# Side chains at the interface of a ThiS minibinder

The target was the thiamine biosynthesis protein ThiS from Verrucomicrobiota: MIKITANGETFSIAEALPLPDFLAERGQAPERVIVERNGEALTQSETKAATLAQGDVLEIVRIVAGG

The starting design was a 94-residue minibinder: SKESEAKVVKEKIKELMKKIYELLKKNPKLAQIAKIRKAIIKKVDSIEDVEDFQNLFNNLIKAVDQKGELTEEIKELAEKVNEQFDILAEIESR

Co-folded model of the target and the binder:
């Protein structure tokens, strides 16, 4: 188990959990959000490829796509 | 040179994005978006895929719009940024 922070909330998650899987558990997807990881903005492609690590700090901004 | 042209365009993109950032920073409803905006500006120097990065920028602008805070001034600046992205994509396609 590792610990990460997302939008100010702490989560205990599996080691090497893919970022898309973390988003899916929260009802989101890479194409529906903008993610900043540890001060770095991720493109959609980077979000799809990212693997979460101990101490990651995420800011996740939802994009409303017409409803 | 191609590299010199791309550098000029990237610097213009950063200049325009900084103007947008200053407007976002002044609006407390946009604080989280403004933080992501700064990270986007820093990333301009390492663009690998122009279209992918341009989509990221436009998604940020959509997020501003979704909060009801997309002013005409921000729209005009975003249009100028997208014009520069189009130029950059053309340069990179050579």
């Amino acid at each position: 188990m590792i610990k990460i922070t997302a939008n100010g909330e702490t989560f205990s998650i599996a080691e090497a959990l893919p970022l898309p899987d973390f988003l899916a558990e929260r009802g989101q997807a890479p194409e529906r959000v903008i993610v900043e990881r540890n001060g770095e903005a991720l493109t959609q492609s980077e979000t799809k490829a990212a693997t979460l690590a101990q101490g990651d700090v995420l800011e996740i901004v939802r994009i409303v796509a017409g409803g | 040179s191609k590299e010199s042209e791309a550098k000029v365009v990237k610097e213009k993109i950063k200049e325009l994005m900084k103007k947008i950032y200053e407007l976002l920073k002044k609006n407390p409803k946009l604080a989280q978006i403004a933080k992501i905006r700064k990270a986007i500006i820093k990333k301009v120097d390492s663009i690998e895929d122009v279209e992918d990065f341009q989509n990221l920028f436009n998604n940020l602008i959509k997020a501003v719009d979704q909060k009801g805070e997309l002013t005409e001034e921000i729209k005009e600046l975003a249009e100028k940024v997208n014009e520069q992205f189009d130029i950059l994509a053309e340069i990179e396609s050579r």

The site combined a hydrophobic patch (target I34, V61 and I63), acidic side chains (E36, E40, E46 and E59), and a loop running through A41, L42 and T43 into a short helix. The binder faced it with helices 2 and 3. All structures and binding outcomes below were computed from models of the complex, not measured.

Each variant was made from the incumbent, the best design so far. Residues belong to the binder unless identified as the target's.

## 1. I33V, L56R, L60Q

Together, I33V, L56R and L60Q were predicted to weaken binding greatly. L56 had rested against target I34, L42 and T43, L60 had also met target I34, and I33 had grazed target V61. The variant could not be placed reliably, so its contacts were unknown. Putting charged and polar groups on a largely hydrophobic surface was a plausible cause. The starting design remained the incumbent.

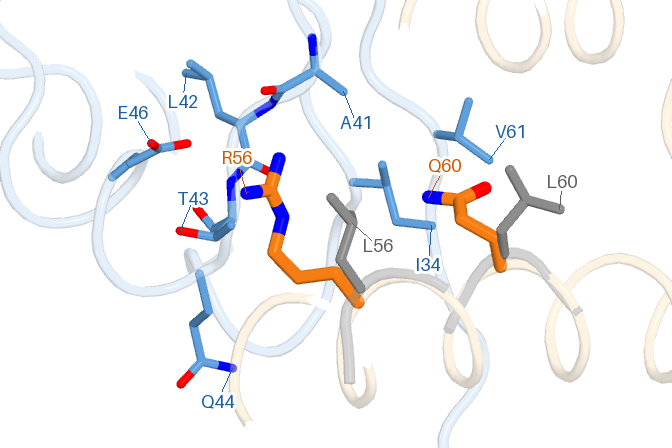
L56R and L60Q overlaid on the earlier pose near target I34, L42 and T43, with old side chains gray, new ones orange and target residues blue. These views use one predicted model apiece and draw its polar contacts as dashes; the text counts only contacts that most of the models share.

## 2. K35E, I36W, L56W

Computed binding fell sharply with K35E, I36W and L56W, and no dependable pose emerged. K35 had formed salt bridges with target E36 and E59, which a glutamate would probably repel. I36 had lain against target I34 and V61, and tryptophan may have been too bulky there or at position 56.

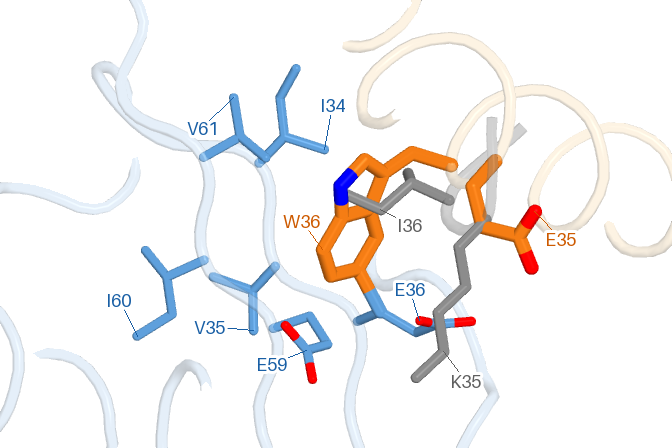
I36W and K35E beside target I34, E36, E59 and V61.

## 3. I40Y

I40Y was computed to be unfavorable and was dropped. Isoleucine and tyrosine both only brushed target A41, so the contacts did not explain the loss.

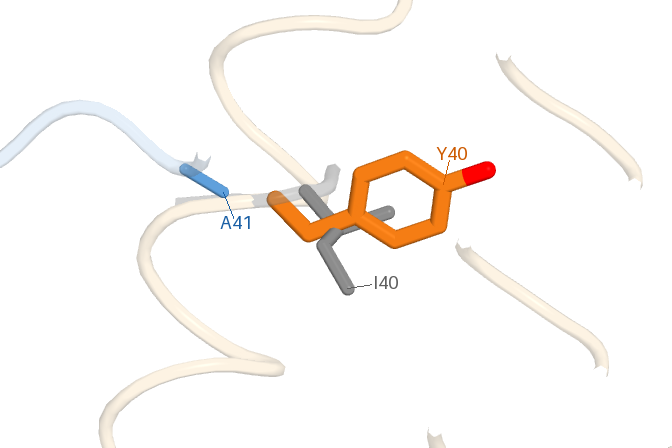
I40Y beside target A41.

## 4. K35E, L56I, L60F

Combining K35E, L56I and L60F sent computed binding far down, leaving the pose uncertain. The charge reversal again removed the lysine that paired with target E36 and E59. The other mutations stayed hydrophobic, but a β-branched side chain and an aromatic ring might fit target I34 less well than leucines. These effects could not be separated.

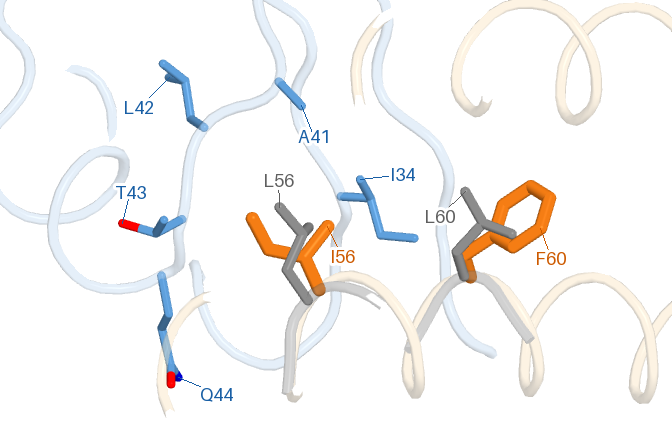
L56I and L60F near target I34, L42 and T43.

## 5. K43F

K43F alone was predicted to weaken binding severely. The lysine had made salt bridges with target E40 and E46, lain against target A41 and hydrogen-bonded to its backbone. Phenylalanine offers neither a charge nor a side-chain donor, which probably explained why the variant found no reliable position.

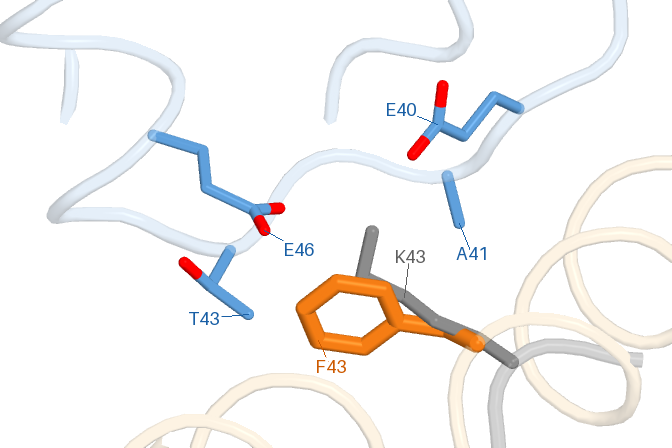
K43F overlaid on the earlier pose, with target E40, A41 and E46.

## 6. I40R

With I40R, computed binding dropped steeply. I40 had only skimmed target A41, yet its replacement left no trustworthy pose. So slight a contact did not account for this, though the tyrosine and arginine results together suggested little tolerance for larger, more polar residues here.

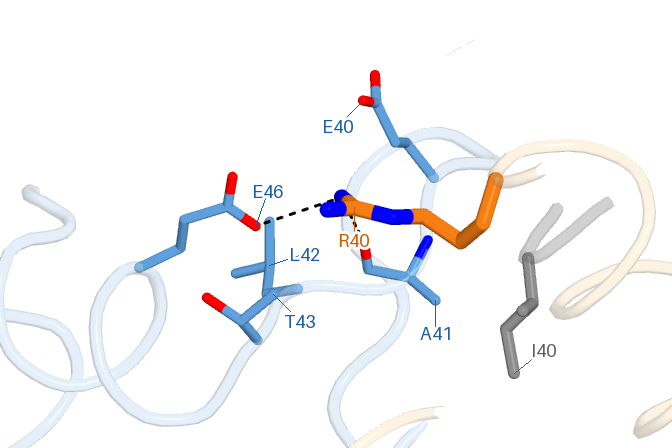
I40R near target E40, A41, L42 and E46.

## 7. K43I, K62E, Q66E

The set K43I, K62E and Q66E was computed to be highly unfavorable, with no settled pose. K62 had grazed target I63, while Q66 had contacted target I63 and V64 and hydrogen-bonded to the latter's backbone. Losing the K43 salt bridges may have sufficed, and the new glutamates also made the binder more negative opposite an acidic site.

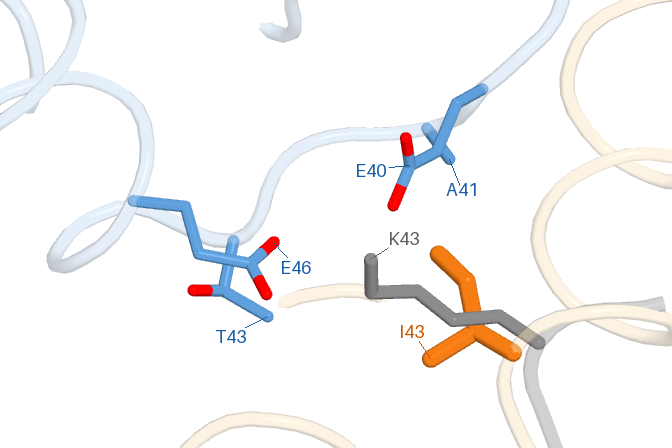
K43I superimposed on the earlier pose near target E40, A41 and E46.

## 8. A39V, K43H, D52P

A large fall in computed binding followed A39V, K43H and D52P, and the binder's placement became unreliable. A39 had sat against target E36, and D52 had hydrogen-bonded to target T43 and S45. Each mutation carried a possible cost: valine needs more room, histidine is shorter than lysine and mostly neutral, and proline lacks a polar side chain and can distort a helix.

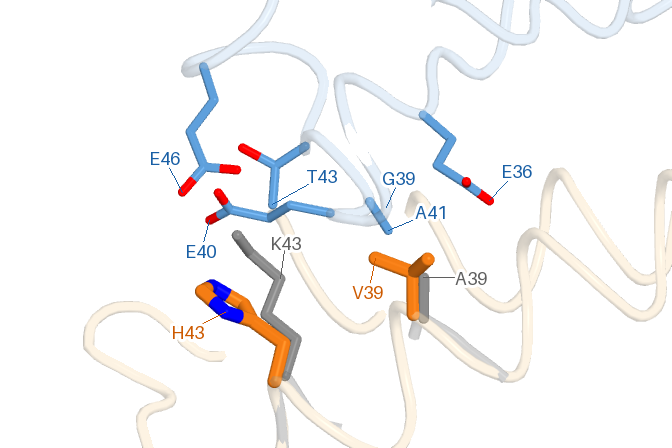
K43H and A39V on the earlier pose, with target E36, E40, A41 and E46.

## 9. Q32N, I33L, K43E

Q32N, I33L and K43E were predicted to weaken binding greatly, and gave no credible pose. Q32 had hydrogen-bonded to target N7 and E59 and leaned on target V61, which I33 scarcely reached. The shorter asparagine might have missed those partners, but a negative charge facing target E40 and E46 seemed the likelier problem.

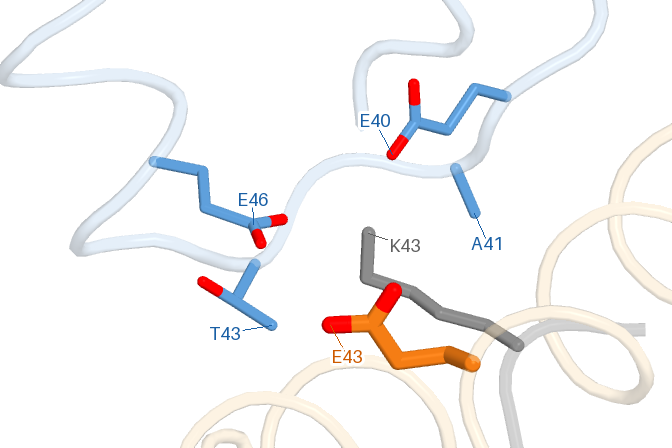
K43E overlaid on the earlier pose beside target E40, A41 and E46.

## 10. I36H, A39L, K43E

Computed binding went far down with I36H, A39L and K43E, leaving the new contacts undetermined. Besides repeating the charge reversal, this variant put a polar ring where I36 had met target I34 and V61, and enlarged the residue next to target E36. Any of these could have contributed.

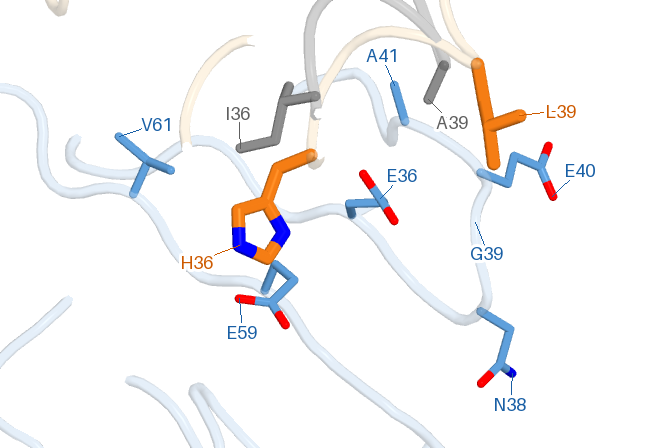
I36H and A39L on the earlier pose near target E36, A41, E59 and V61.

## 11. K43L, L60V, Q66L

K43L, L60V and Q66L were computed to be strongly unfavorable, again without a dependable pose. Leucines could reproduce neither the salt bridges of K43 nor the hydrogen bond from Q66 to target V64, and valine offered less reach toward target I34. Every replacement of K43 had accompanied a large predicted loss, although only K43F isolated the position.

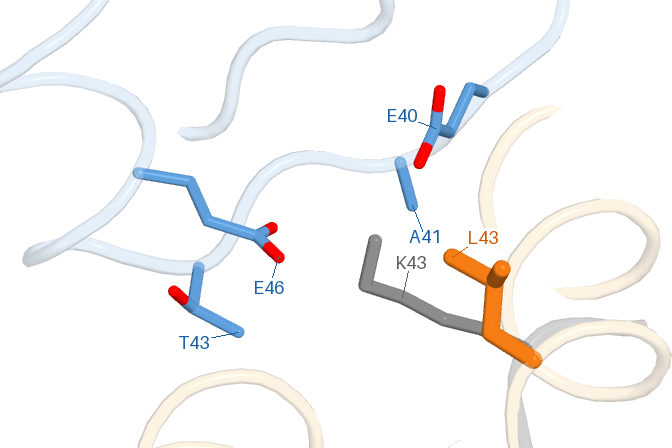
K43L superimposed on the earlier pose, with target E40, A41 and E46.

## 12. N59V

N59V left computed binding about the same. Valine lay against target I34 and I63 as asparagine had, and A63 gained contact with target I63. Meanwhile, Q32 lost its hydrogen bonds to target N7 and E59, and K35 its salt bridge to target E36. The gains and losses may have cancelled, and the starting design stayed the incumbent.

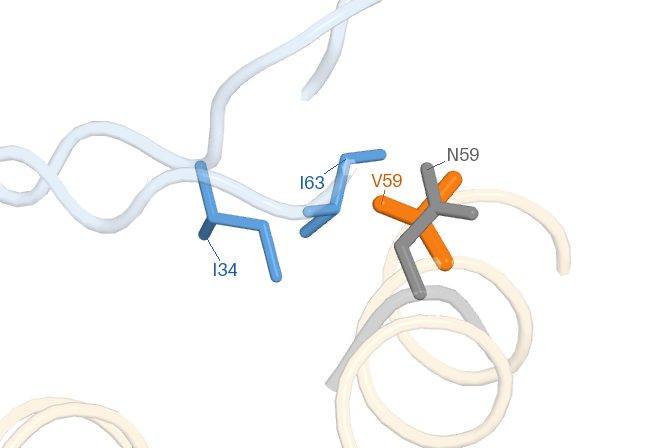
N59V beside target I34 and I63.

## 13. N55Q

N55Q was predicted to strengthen binding, and the variant became the incumbent. N55, on helix 3, had no stable partner, whereas glutamine, one methylene longer, just reached target Q44. That reach may have helped, but the evidence was thin, since K35 also stopped resting on target E59 and D52 lost its hydrogen bond to target T43.

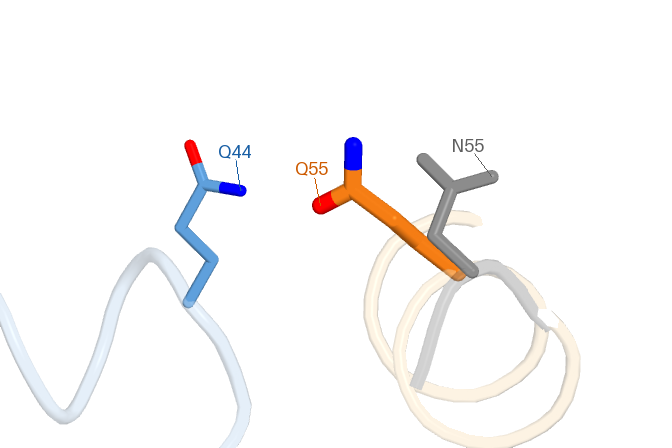
N55Q beside target Q44.

## 14. Q54R

Adding Q54R was computed to be neutral. Neither side chain at this helix 3 position engaged the target steadily, although neighboring Q55 settled more firmly against target Q44. The mutation was not kept.

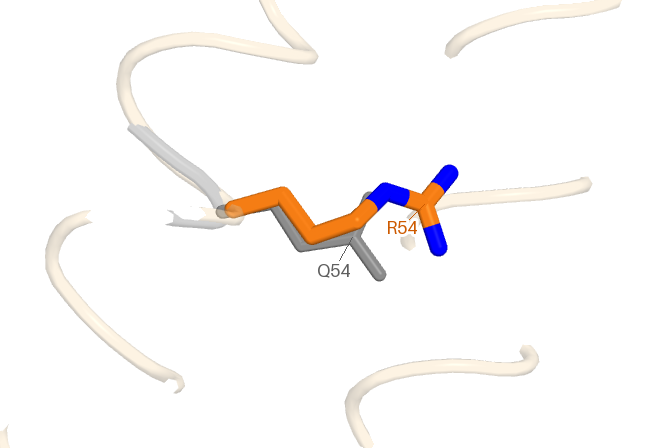
Q54R, with no target residue close enough to show.

## 15. Q32T

Computed binding was essentially unchanged by Q32T, and the incumbent stood. In that design, Q32 had hydrogen-bonded to the backbone of target I60 and touched target V61. Threonine kept only the latter contact, suggesting that the hydrogen bond was dispensable.

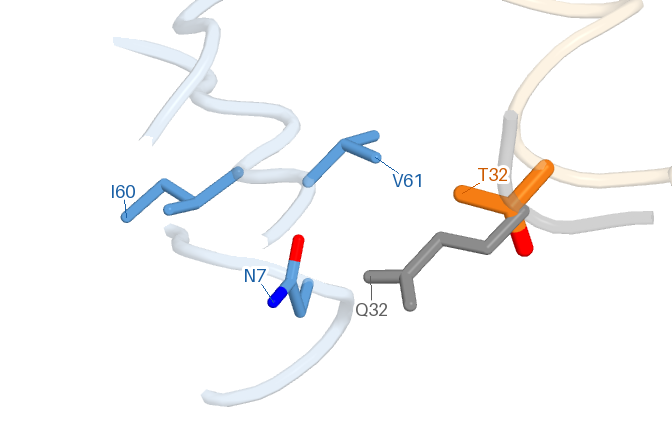
Q32T near target N7, I60 and V61.

## 16. I36H

On its own, I36H was predicted to weaken binding and was discarded. Isoleucine had nestled against target I34, E36 and V61, while histidine hydrogen-bonded to target E36 and contacted target E59 and V61. D52 regained its bond to target T43, but positions 36 and 59 both lost target I34. The added polar bonds apparently did not repay the lost hydrophobic packing.

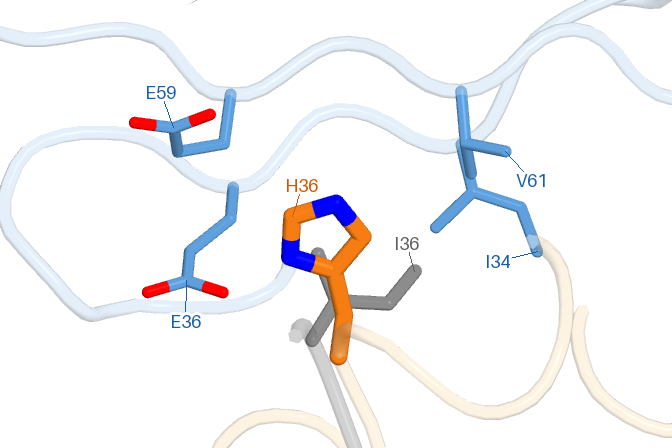
I36H among target I34, E36, E59 and V61.

## 17. D49N

Computed binding went up with D49N, which joined N55Q in the incumbent. This loop position had no lasting contact with the target before or after. Removing a negative charge might have eased long-range repulsion from the acidic site, but the contacts offered no explanation.

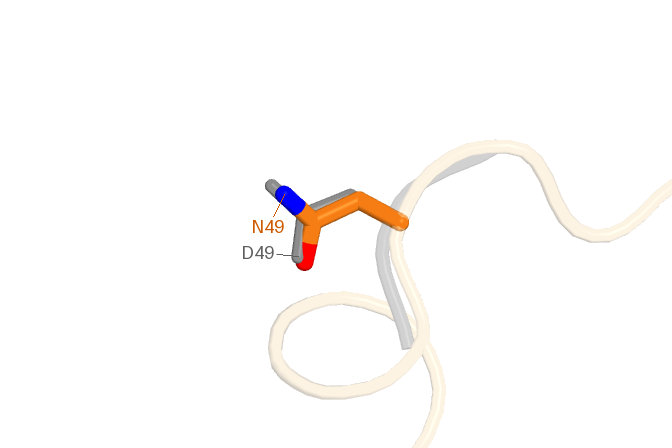
D49N, with no target residue near enough to draw.

## 18. R37A, I47V, D65E

Together, R37A, I47V and D65E were predicted to strengthen binding greatly, and all were kept. These positions, in helix 2, a loop and helix 3 respectively, made no persistent target contact in either design. Elsewhere, K35 regained its salt bridge with target E36, and L56 lost contact with target I34. A shift in how the helices sat was one possible cause, but no single mutation could be credited.

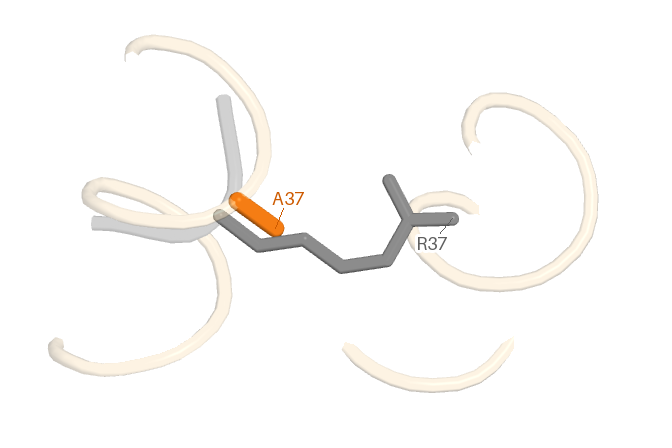
R37A, with no target residue close enough to appear.

## What ThiS wants from a binder

The best design carried R37A, I47V, D49N, N55Q and D65E, with a confidently modelled interface and much stronger predicted binding than the start: SKESEAKVVKEKIKELMKKIYELLKKNPKLAQIAKIAKAIIKKVDSVENVEDFQQLFNNLIKAVEQKGELTEEIKELAEKVNEQFDILAEIESR

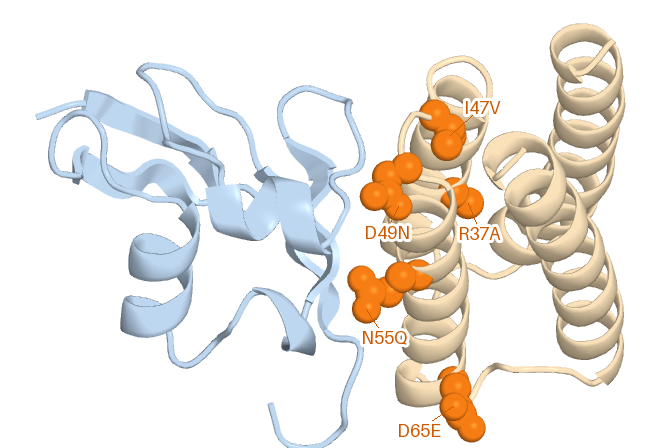
The final complex, with the target pale blue, the binder pale orange and side chains that differ from the start as orange spheres.

On helix 2, the predictions favored lysine at 43, reaching target E40, E46 and the A41 backbone, and an aliphatic residue at 36, covering target I34 and V61. Lysine at 35 and a small alanine at 39, both against target E36, also appeared suitable, though they were changed only in combinations.

On helix 3, the favored design placed aspartate at 52 by target T43 and S45, glutamine at 55 by target Q44, leucine at 56 on the target's A41 to T43 loop, and glutamine at 66 by target V64 and A65. Of these, only position 55 was tested alone. Positions 32 and 59 were more forgiving, accepting threonine and valine respectively while keeping their hydrophobic partners.

The predictions argued against replacing K43, putting histidine at 36, or putting tyrosine or arginine at 40, and less directly against acidic residues facing the target's glutamates. They favored preserving the central side chains and varying those at the rim or beyond it, where every computed gain arose.